Engineer: The target is a putative bacterial phosphohydrolase: MRIFALSDIHLDYEENRHWLADLSDTTYQADMLILAGDISDNLELVEWCFVTLKRKFLKVFFVPGNHELWVIRNKGMNSLEKFDALVQLARSNSISIDAYHHGGLSIVPFFGWYDYSFGFPNEELLQSWVDFNACRWPEGMNASGITNYFLQFNREATAVSNDVVISFSHFLPRIDVMPAQIPQRFRYIYPVLGSSLLDKQIRKIRSNRHIHLYGHSHVNRKVTIDNIEYMNNAFGYPSEGSITRKQLICIYSV

The starting minibinder is: MKKKKKTFKVEFEIEIIENGKKKKKKVTMEVEGDEDDDPALVAEFAKQIYQRYMIGKYRLKEE

Folding the sequences together gives this model.
Amino acid sequence: MRIFALSDIHLDYEENRHWLADLSDTTYQADMLILAGDISDNLELVEWCFVTLKRKFLKVFFVPGNHELWVIRNKGMNSLEKFDALVQLARSNSISIDAYHHGGLSIVPFFGWYDYSFGFPNEELLQSWVDFNACRWPEGMNASGITNYFLQFNREATAVSNDVVISFSHFLPRIDVMPAQIPQRFRYIYPVLGSSLLDKQIRKIRSNRHIHLYGHSHVNRKVTIDNIEYMNNAFGYPSEGSITRKQLICIYSV
Amino acid sequence: MKKKKKTFKVEFEIEIIENGKKKKKKVTMEVEGDEDDDPALVAEFAKQIYQRYMIGKYRLKEE
């Protein structure tokens, strides 16, 4: 039994849909997949993704990314209501959004957002980051309030203890998973990459081996920090072939 | 002491969806960075960030 990771598949692009459809229907029948968000803002594409992957894998785990919470195609609902709709869609398609425990292995989802713990947004970011226009939140809810709303769902996850724990989120739990060589000019996007409060929750897990998967940055990397193996495997947009791998990665096998 | 600034000229191609159709756009831009920044990394991140911005902007425009 193998566990694979993928995120940021952005199925609005037909090339990415074809890649997903072309995955073998038989090769992964005894294997699990962790899907760490950003399938699409289109719920029909999300549903197609769930149905397609559930046919190919024994078990599929999911957390939403920021794109799933865009409401520009969902008039009449805010982003929290869309989150509820997404949860129901996952459950109705047998996609796991809950912790999984089997023997010495646990697989644990962490919901999140970004609270500006990685830096305060400058004017360039405020004018350019799509979520600020594509999401709609209840009145009076700021980045911190949004983040705390999602972090509240992780309370039971923080109590997990097992020999091997694989936790996963869409958002970055700490900014130093980003390569140190990123030019300063581009670090203005760091405020929207995640939250340090997410790492505080993740670090409450007790284990002999802890792997944490994330997505969102589209900068694929593996780094061990304080004995936690942080890694991601973003698929990315079709033109991002130099910074993504366009393949599944096996992160664990028995 | 602040590092000296340098202007990098970068060229790349992005793919966007406009009116349901995929289109390729060739982009040339100048990017201010630090003198010792790696030109390849400057180009790579300029492309990534510009592409994400443009993809989102076209998505908002469709609605």
């Amino acid at each position: 039994m193998r566990i694979f990771a993928l995120s940021d598949i952005h199925l609005d692009y037909e090339e990415n849909r074809h890649w997903l459809a072309d995955l073998s229907d038989t090769t992964y029948q005894a294997d699990m997949l962790i899907l760490a968000g950003d399938i699409s803002d289109n719920l029909e594409l999300v549903e197609w993704c769930f149905v397609t992957l559930k046919r190919k894998f024994l078990k599929v785990f999911f957390v939403p990314g920021n794109h799933e919470l865009w409401v520009i195609r969902n008039k009449g609902m805010n982003s929290l209501e869309k989150f509820d709709a997404l949860v129901q869609l996952a459950r109705s398609n047998s996609i796991s959004i809950d912790a999984y425990h089997h023997g010495g292995l646990s697989i644990v989802p962490f919901f999140g957002w970004y609270d500006y713990s990685f830096g305060f947004p400058n004017e360039e970011l405020l004018q350019s980051w799509v979520d600020f226009n594509a999401c709609r939140w209840p009145e009076g809810m700021n980045a911190s309030g949004i983040t705390n709303y999602f972090l509240q769902f992780n309370r039971e996850a923080t109590a997990v203890s097992n020999d091997v724990v694989i936790s996963f989120s869409h958002f970055l739990p700490r900014i130093d998973v980003m390569p140190a060589q990123i030019p300063q000019r581009f670090r203005y996007i760091y405020p929207v990459l995640g939250s340090s409060l997410l790492d505080k929750q993740i670090r409450k897990i007790r284990s002999n081996r802890h792997i944490h998967l994330y997505g969102h940055s589209h900068v694929n990397r593996k780094v061990t920090i304080d004995n936690i193996e942080y890694m991601n495997n973003a698929f990315g947009y079709p033109s991002e072939g130099s910074i993504t791998r366009k393949q599944l990665i096996c992160i664990y096998s028995v | 002491m602040k590092k000296k600034k340098k202007t990098f000229k970068v060229e790349f191609e992005i793919e966007i969806i406009e009116n349901g159709k995929k289109k390729k756009k060739k982009v040339t831009m100048e990017v201010e960075g630090d003198e010792d920044d790696d030109p390849a990394l400057v180009a790579e991140f300029a492309k990534q960030i510009y592409q994400r911005y443009m993809i989102g902007k076209y998505r908002l425009k469709e609605e």

Where do they meet?

Analyst: The binder's helix covers a hydrophobic target patch around Pro183, Phe186 and Val219, while a strand runs beside target Tyr13. All structures and outcomes here are computed, with no lab measurement. Mutated residues are always the binder's, and their contact partners the target's.

Engineer: Glu44 rests against Ile243, and Gly56 grazes Val130. What consequence does E44M/G56I have for binding?

Analyst: Predicted binding becomes weaker. Met44 adds Val219 and Ile56 meets Ser128 and Val130, but binder Glu15 loses its backbone hydrogen bond to Tyr13, which may outweigh the extra packing.

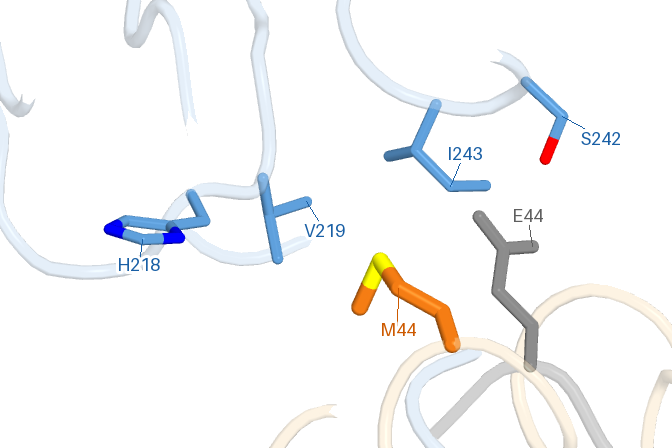
E44M near target Val219 and Ile243, with the old side chain gray, the new orange and target residues blue. These views use one predicted model apiece and draw its polar contacts as dashes; the text goes by what most predictions agree on, which may be fewer bonds.

Engineer: Phe45 contacts Ile182, Pro183, Phe186 and Val219; Gln48 bonds to the backbone of Ser217 and His218; Ile55 touches Tyr237. Rate F45M/Q48R/I55V: helps, hurts, or neutral?

Analyst: It hurts, as modelled. Val55 keeps Tyr237, but Met45 holds only Ile182 and Phe186, and Arg48 loses the backbone bonds. Either loss could be responsible.

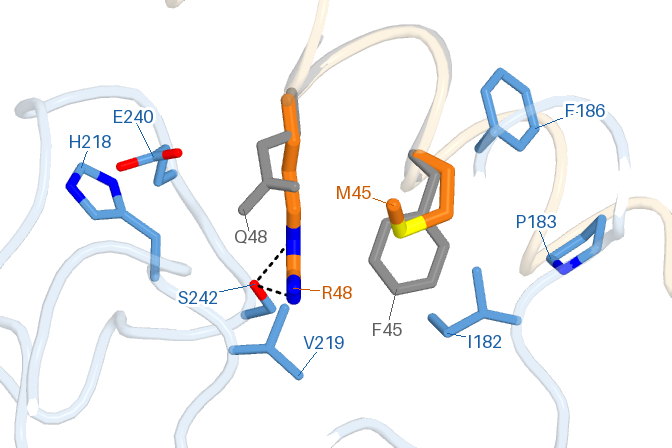
F45M/Q48R near target Phe186, His218 and Val219.

Engineer: Glu63 lies against Ile72. How does F45I/E63F, which also replaces the ring on the hydrophobic patch, alter the interaction?

Analyst: The predicted interaction is greatly diminished, with no reliable placement. Branched isoleucine may fill the patch poorly, though Phe63 could contribute.

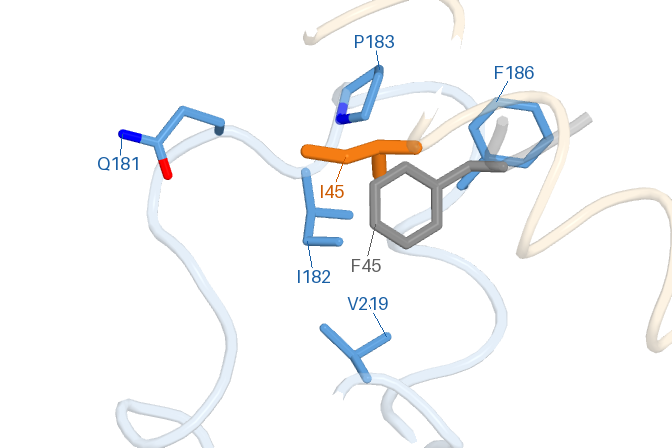
F45I near target Ile182, Phe186 and Val219.

Engineer: Ile16 skims Tyr13, and Lys22 forms a salt bridge with target Glu15. Evaluate the effect of I16L/K22T on affinity.

Analyst: Predicted affinity increases, making this the running best. Both new residues hardly reach the target, but binder Glu15 gains packing against Tyr13 and Pro238 and a bond to Ser239's backbone. The strand may settle better.

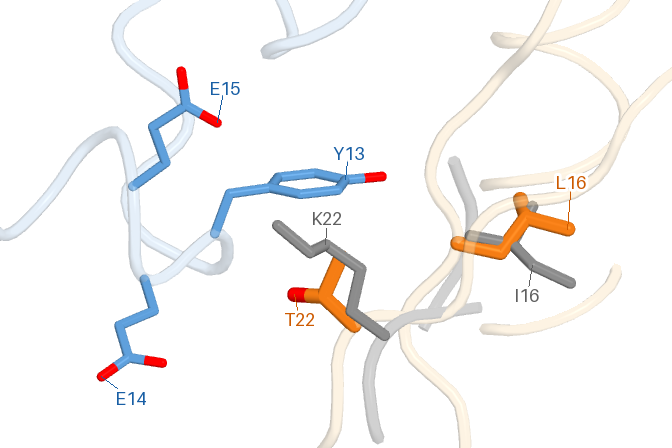
I16L/K22T near target Tyr13, Glu14 and Glu15.

Engineer: Val42 and Ala46 touch Phe186, and Glu62 pairs with Arg73. Does binding get worse or better with V42I/A46Y/E62W?

Analyst: Far worse, the prediction says, and no clear pose emerges. Tyrosine in alanine's small space could crowd Phe186, but this step doesn't isolate it.

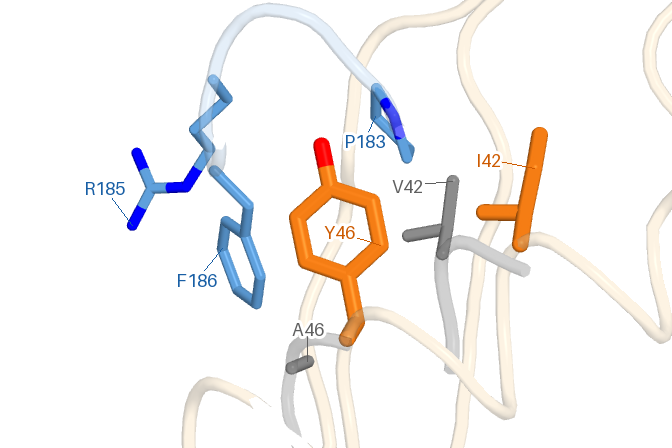
V42I/A46Y near target Pro183, Arg185 and Phe186.

Engineer: Beside Phe45 on the patch, Ile49 contacts Phe186, Tyr188 and Ile189. Arg52 bonds to the backbone of His216 and Ser217. What does F45L/I49F/R52Y do to binding?

Analyst: Computed binding becomes much weaker. Phe49 keeps those partners, Leu45 loses Val219, and Tyr52 bonds to Val130 and Asp131 instead. Binder Gln48 also loses its His218 bond, so a loosened hold on that loop is plausible.

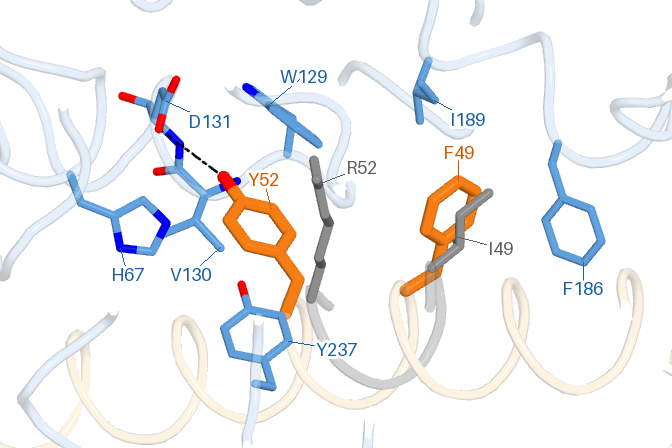
I49F/R52Y near target Val130, Asp131 and Phe186.

Engineer: Binder Glu15 bonds to Tyr13 and Ser239, Ile49 sits against Phe186, and Arg59 forms salt bridges with target Asp12 and Asp41. How does E15S/I49M/R59A rate?

Analyst: It helps predicted binding and becomes the running best. Ser15 adds hydrogen bonds to Ser239, and Met49 keeps the hydrophobic contacts. Ala59 gives up the salt bridges but removes a positive charge near Arg73. Serine's compact fit or reduced repulsion could explain the gain.

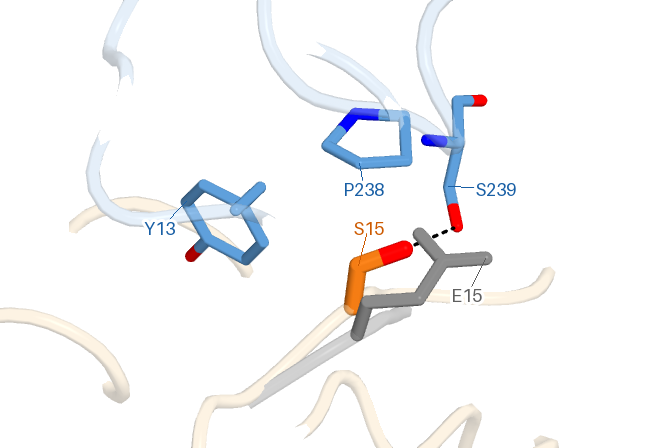
E15S near target Tyr13, Pro238 and Ser239.

Engineer: Ile14 brushes Ser239, Ser15 links Tyr13 and Ser239, and Glu44 bonds to Ser242. State how I14Q/S15L/E44K alters the interaction.

Analyst: The modelled interaction is sharply diminished, leaving the pose uncertain. Leucine lacks serine's hydroxyl and lysine reverses a charge, so either could disrupt these polar contacts.

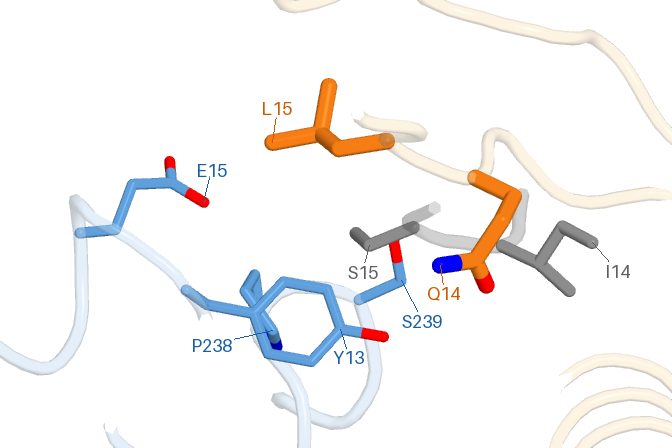
I14Q/S15L overlaid on the earlier pose, near target Tyr13 and Ser239.

Engineer: Ile14 grazes Ser239, Asp37 touches Pro183, and Met49 contacts Phe186, Tyr188 and Ile189. How does I14V/D37N/M49R affect affinity?

Analyst: Expected affinity decreases greatly. Asn37 bonds to Gln181's backbone and Arg49 pairs with Glu124, but the Ile189 contact disappears, along with bonds from binder Ser15. A salt bridge seems poor compensation.

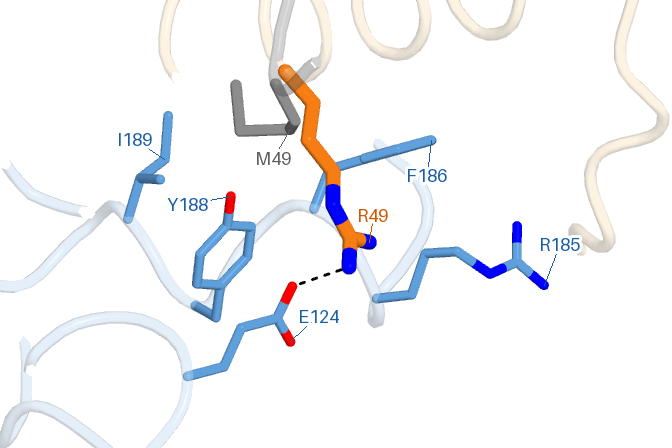
M49R near target Glu124, Phe186 and Ile189.

Engineer: Lys47 bonds to Ser239's backbone, and Tyr53 just reaches Ser128. Is binding worse or better with K47Y/Y53I?

Analyst: Worse, by prediction. Tyr47 keeps that bond and adds packing against Tyr237 and Glu240, while Ile53 stays marginal. Binder Ser15 loses bonds to Tyr13 and Ser239, perhaps because the new ring shifts the strand.

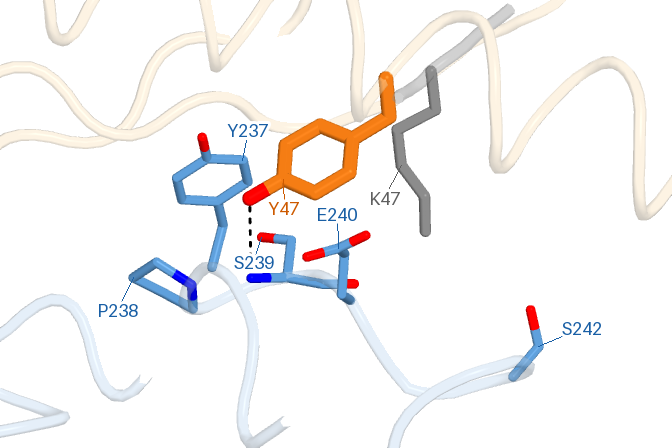
K47Y near target Tyr237, Ser239 and Glu240.

Engineer: Ala43 has no lasting contact, while Phe45 touches Ile182, Phe186 and Val219. What consequence does A43K/F45W have?

Analyst: Predicted binding becomes far weaker. The binder sits differently, with Trp45 against His67, Trp70 and Val130 and Lys43 unengaged. Leaving the patch probably costs it, but the contacts don't show which mutation drives the move.

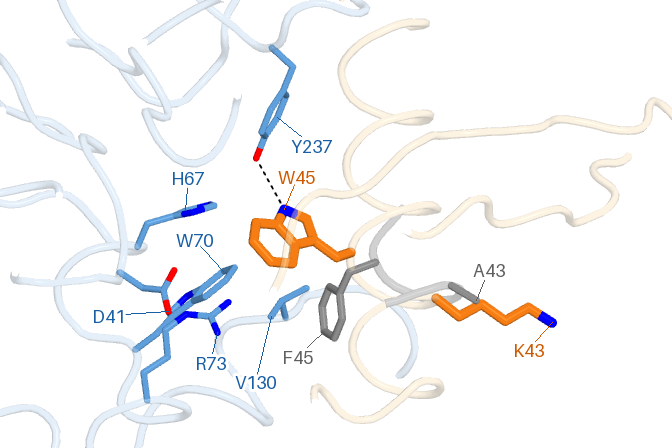
A43K/F45W with the old binder overlaid, near target His67, Trp70 and Val130.

Engineer: Glu13 skims Ser239, Ala46 meets Phe186, and Gln48 bonds to His218's backbone. Does E13H/A46I/Q48L help, hurt, or neither?

Analyst: It hurts badly in the prediction, which finds no dependable pose. Leucine cannot make glutamine's side-chain bond, and isoleucine may crowd Phe186.

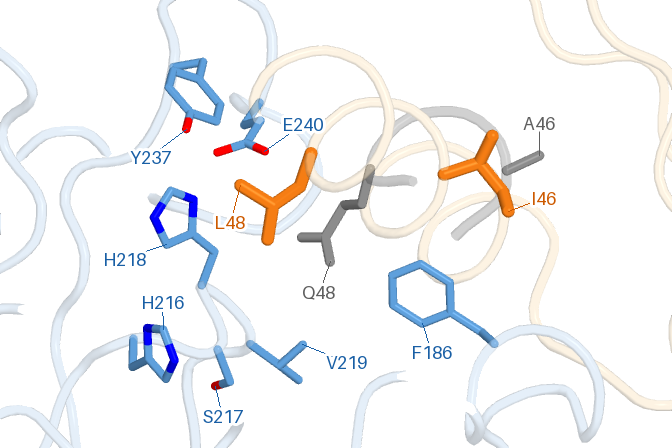
A46I/Q48L near target Phe186 and His218.

Engineer: Leu41 rests on Gln181 and Pro183, and Tyr50 has no regular partner. How does L41D/Y50E alter the interaction?

Analyst: The computed interaction is greatly diminished, without a trustworthy placement. Aspartate probably suits the nonpolar proline ring poorly, and Glu50 might disturb the binder's own fold.

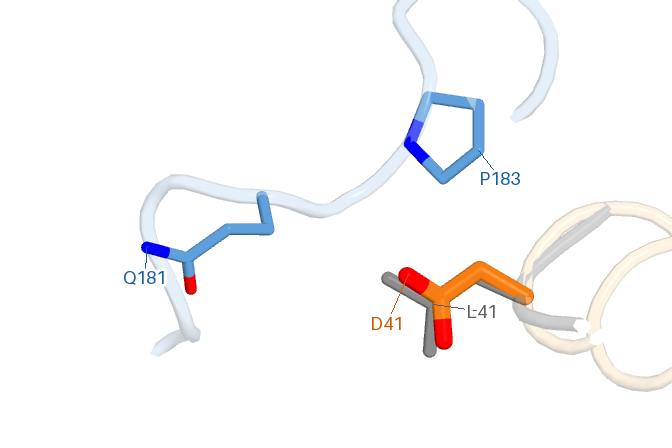
L41D overlaid on the earlier pose, near target Gln181 and Pro183.

Engineer: Neither Phe8 nor Lys57 consistently touches the target. Evaluate F8Y/K57I.

Analyst: There is no discernible effect on predicted affinity, so the running best stands. Both replacements also stay clear of the target, which likely explains it.

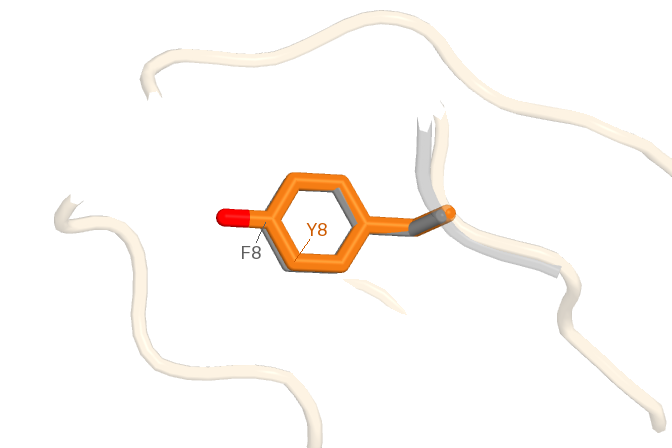
F8Y, with no target residue close enough to draw.

Engineer: Phe45 occupies the hydrophobic patch, and Tyr58 lacks a stable contact. Does binding get worse or better with F45W/Y58V?

Analyst: Most likely neither, as modelled, so neither mutation is kept. Trp45 retains phenylalanine's partners and adds Met178 and Pro183, while Val58 stays unengaged. Tryptophan can apparently fit, so the A43K/F45W result cannot be blamed on it alone.

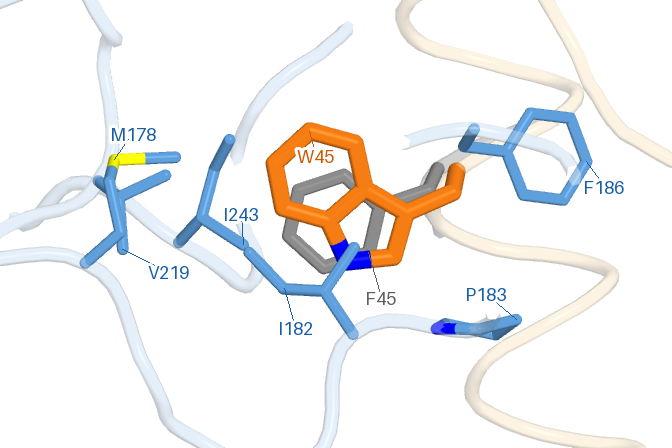
F45W near target Met178, Pro183 and Phe186.

Engineer: Glu30 is off the interface, while Phe45 and Met49 share Phe186. What does E30D/F45Y/M49L do to binding?

Analyst: Predicted binding becomes much weaker, with no settled pose. Burying tyrosine's hydroxyl or fitting leucine's branch may be costly, but there are no contacts to confirm either.

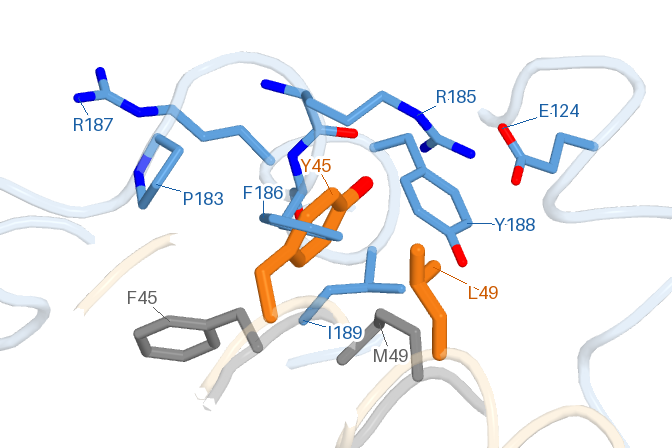
F45Y/M49L overlaid on the earlier pose, near target Phe186, Tyr188 and Ile189.

Engineer: Glu13 brushes Ser239, Ile17 lies against target Asp12 and Tyr13, and Phe45 covers the patch. Rate E13L/I17F/F45M.

Analyst: It hurts predicted binding severely, and the placement is unresolved. Losing the ring at position 45 may contribute again, as may extra bulk at 17.

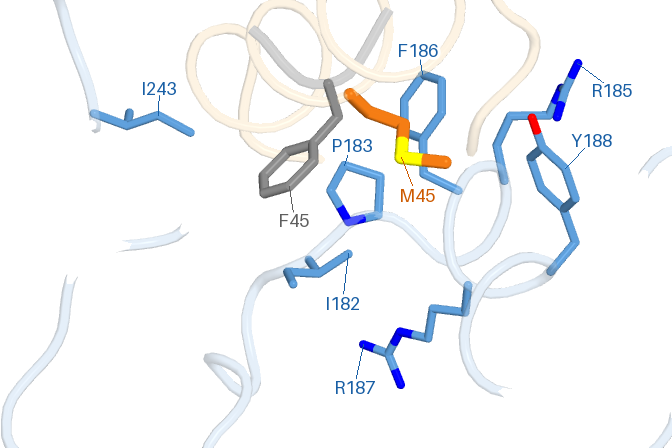
F45M overlaid on the earlier pose, near target Ile182, Pro183 and Phe186.

Engineer: Which design is best overall?

Analyst: The one carrying I16L/K22T and E15S/I49M/R59A. It is predicted to bind far better than the start, with a confidently modelled interface: MKKKKKTFKVEFEISLIENGKTKKKKVTMEVEGDEDDDPALVAEFAKQMYQRYMIGKYALKEE

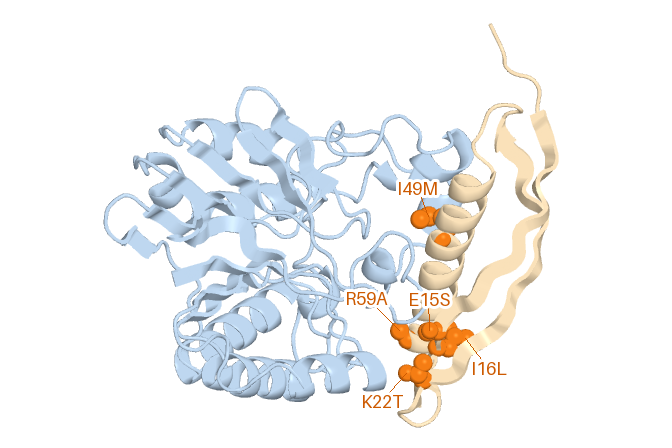
The final complex, with the target pale blue, the binder pale orange and side chains changed from the start as orange spheres.

Engineer: What does this target want from a binder?

Analyst: The predictions favor hydrophobic cover around target Pro183 and Phe186, supplied by binder Leu41, Val42, a small Ala46, methionine or isoleucine at 49, and phenylalanine at 45, where tryptophan is tolerated in one setting. They also favor binder Gln48 and Arg52 donating hydrogen bonds to the target backbone from His216 to His218, and a small, polar Ser15 linking target Tyr13 and Ser239.

Because the mutations come in groups, individual preferences remain inferences. The predictions argue against charge at binder positions 41 and 49, bulk at 46, nonaromatic residues at 45, and extra packing gained at the expense of the strand's hydrogen bonds.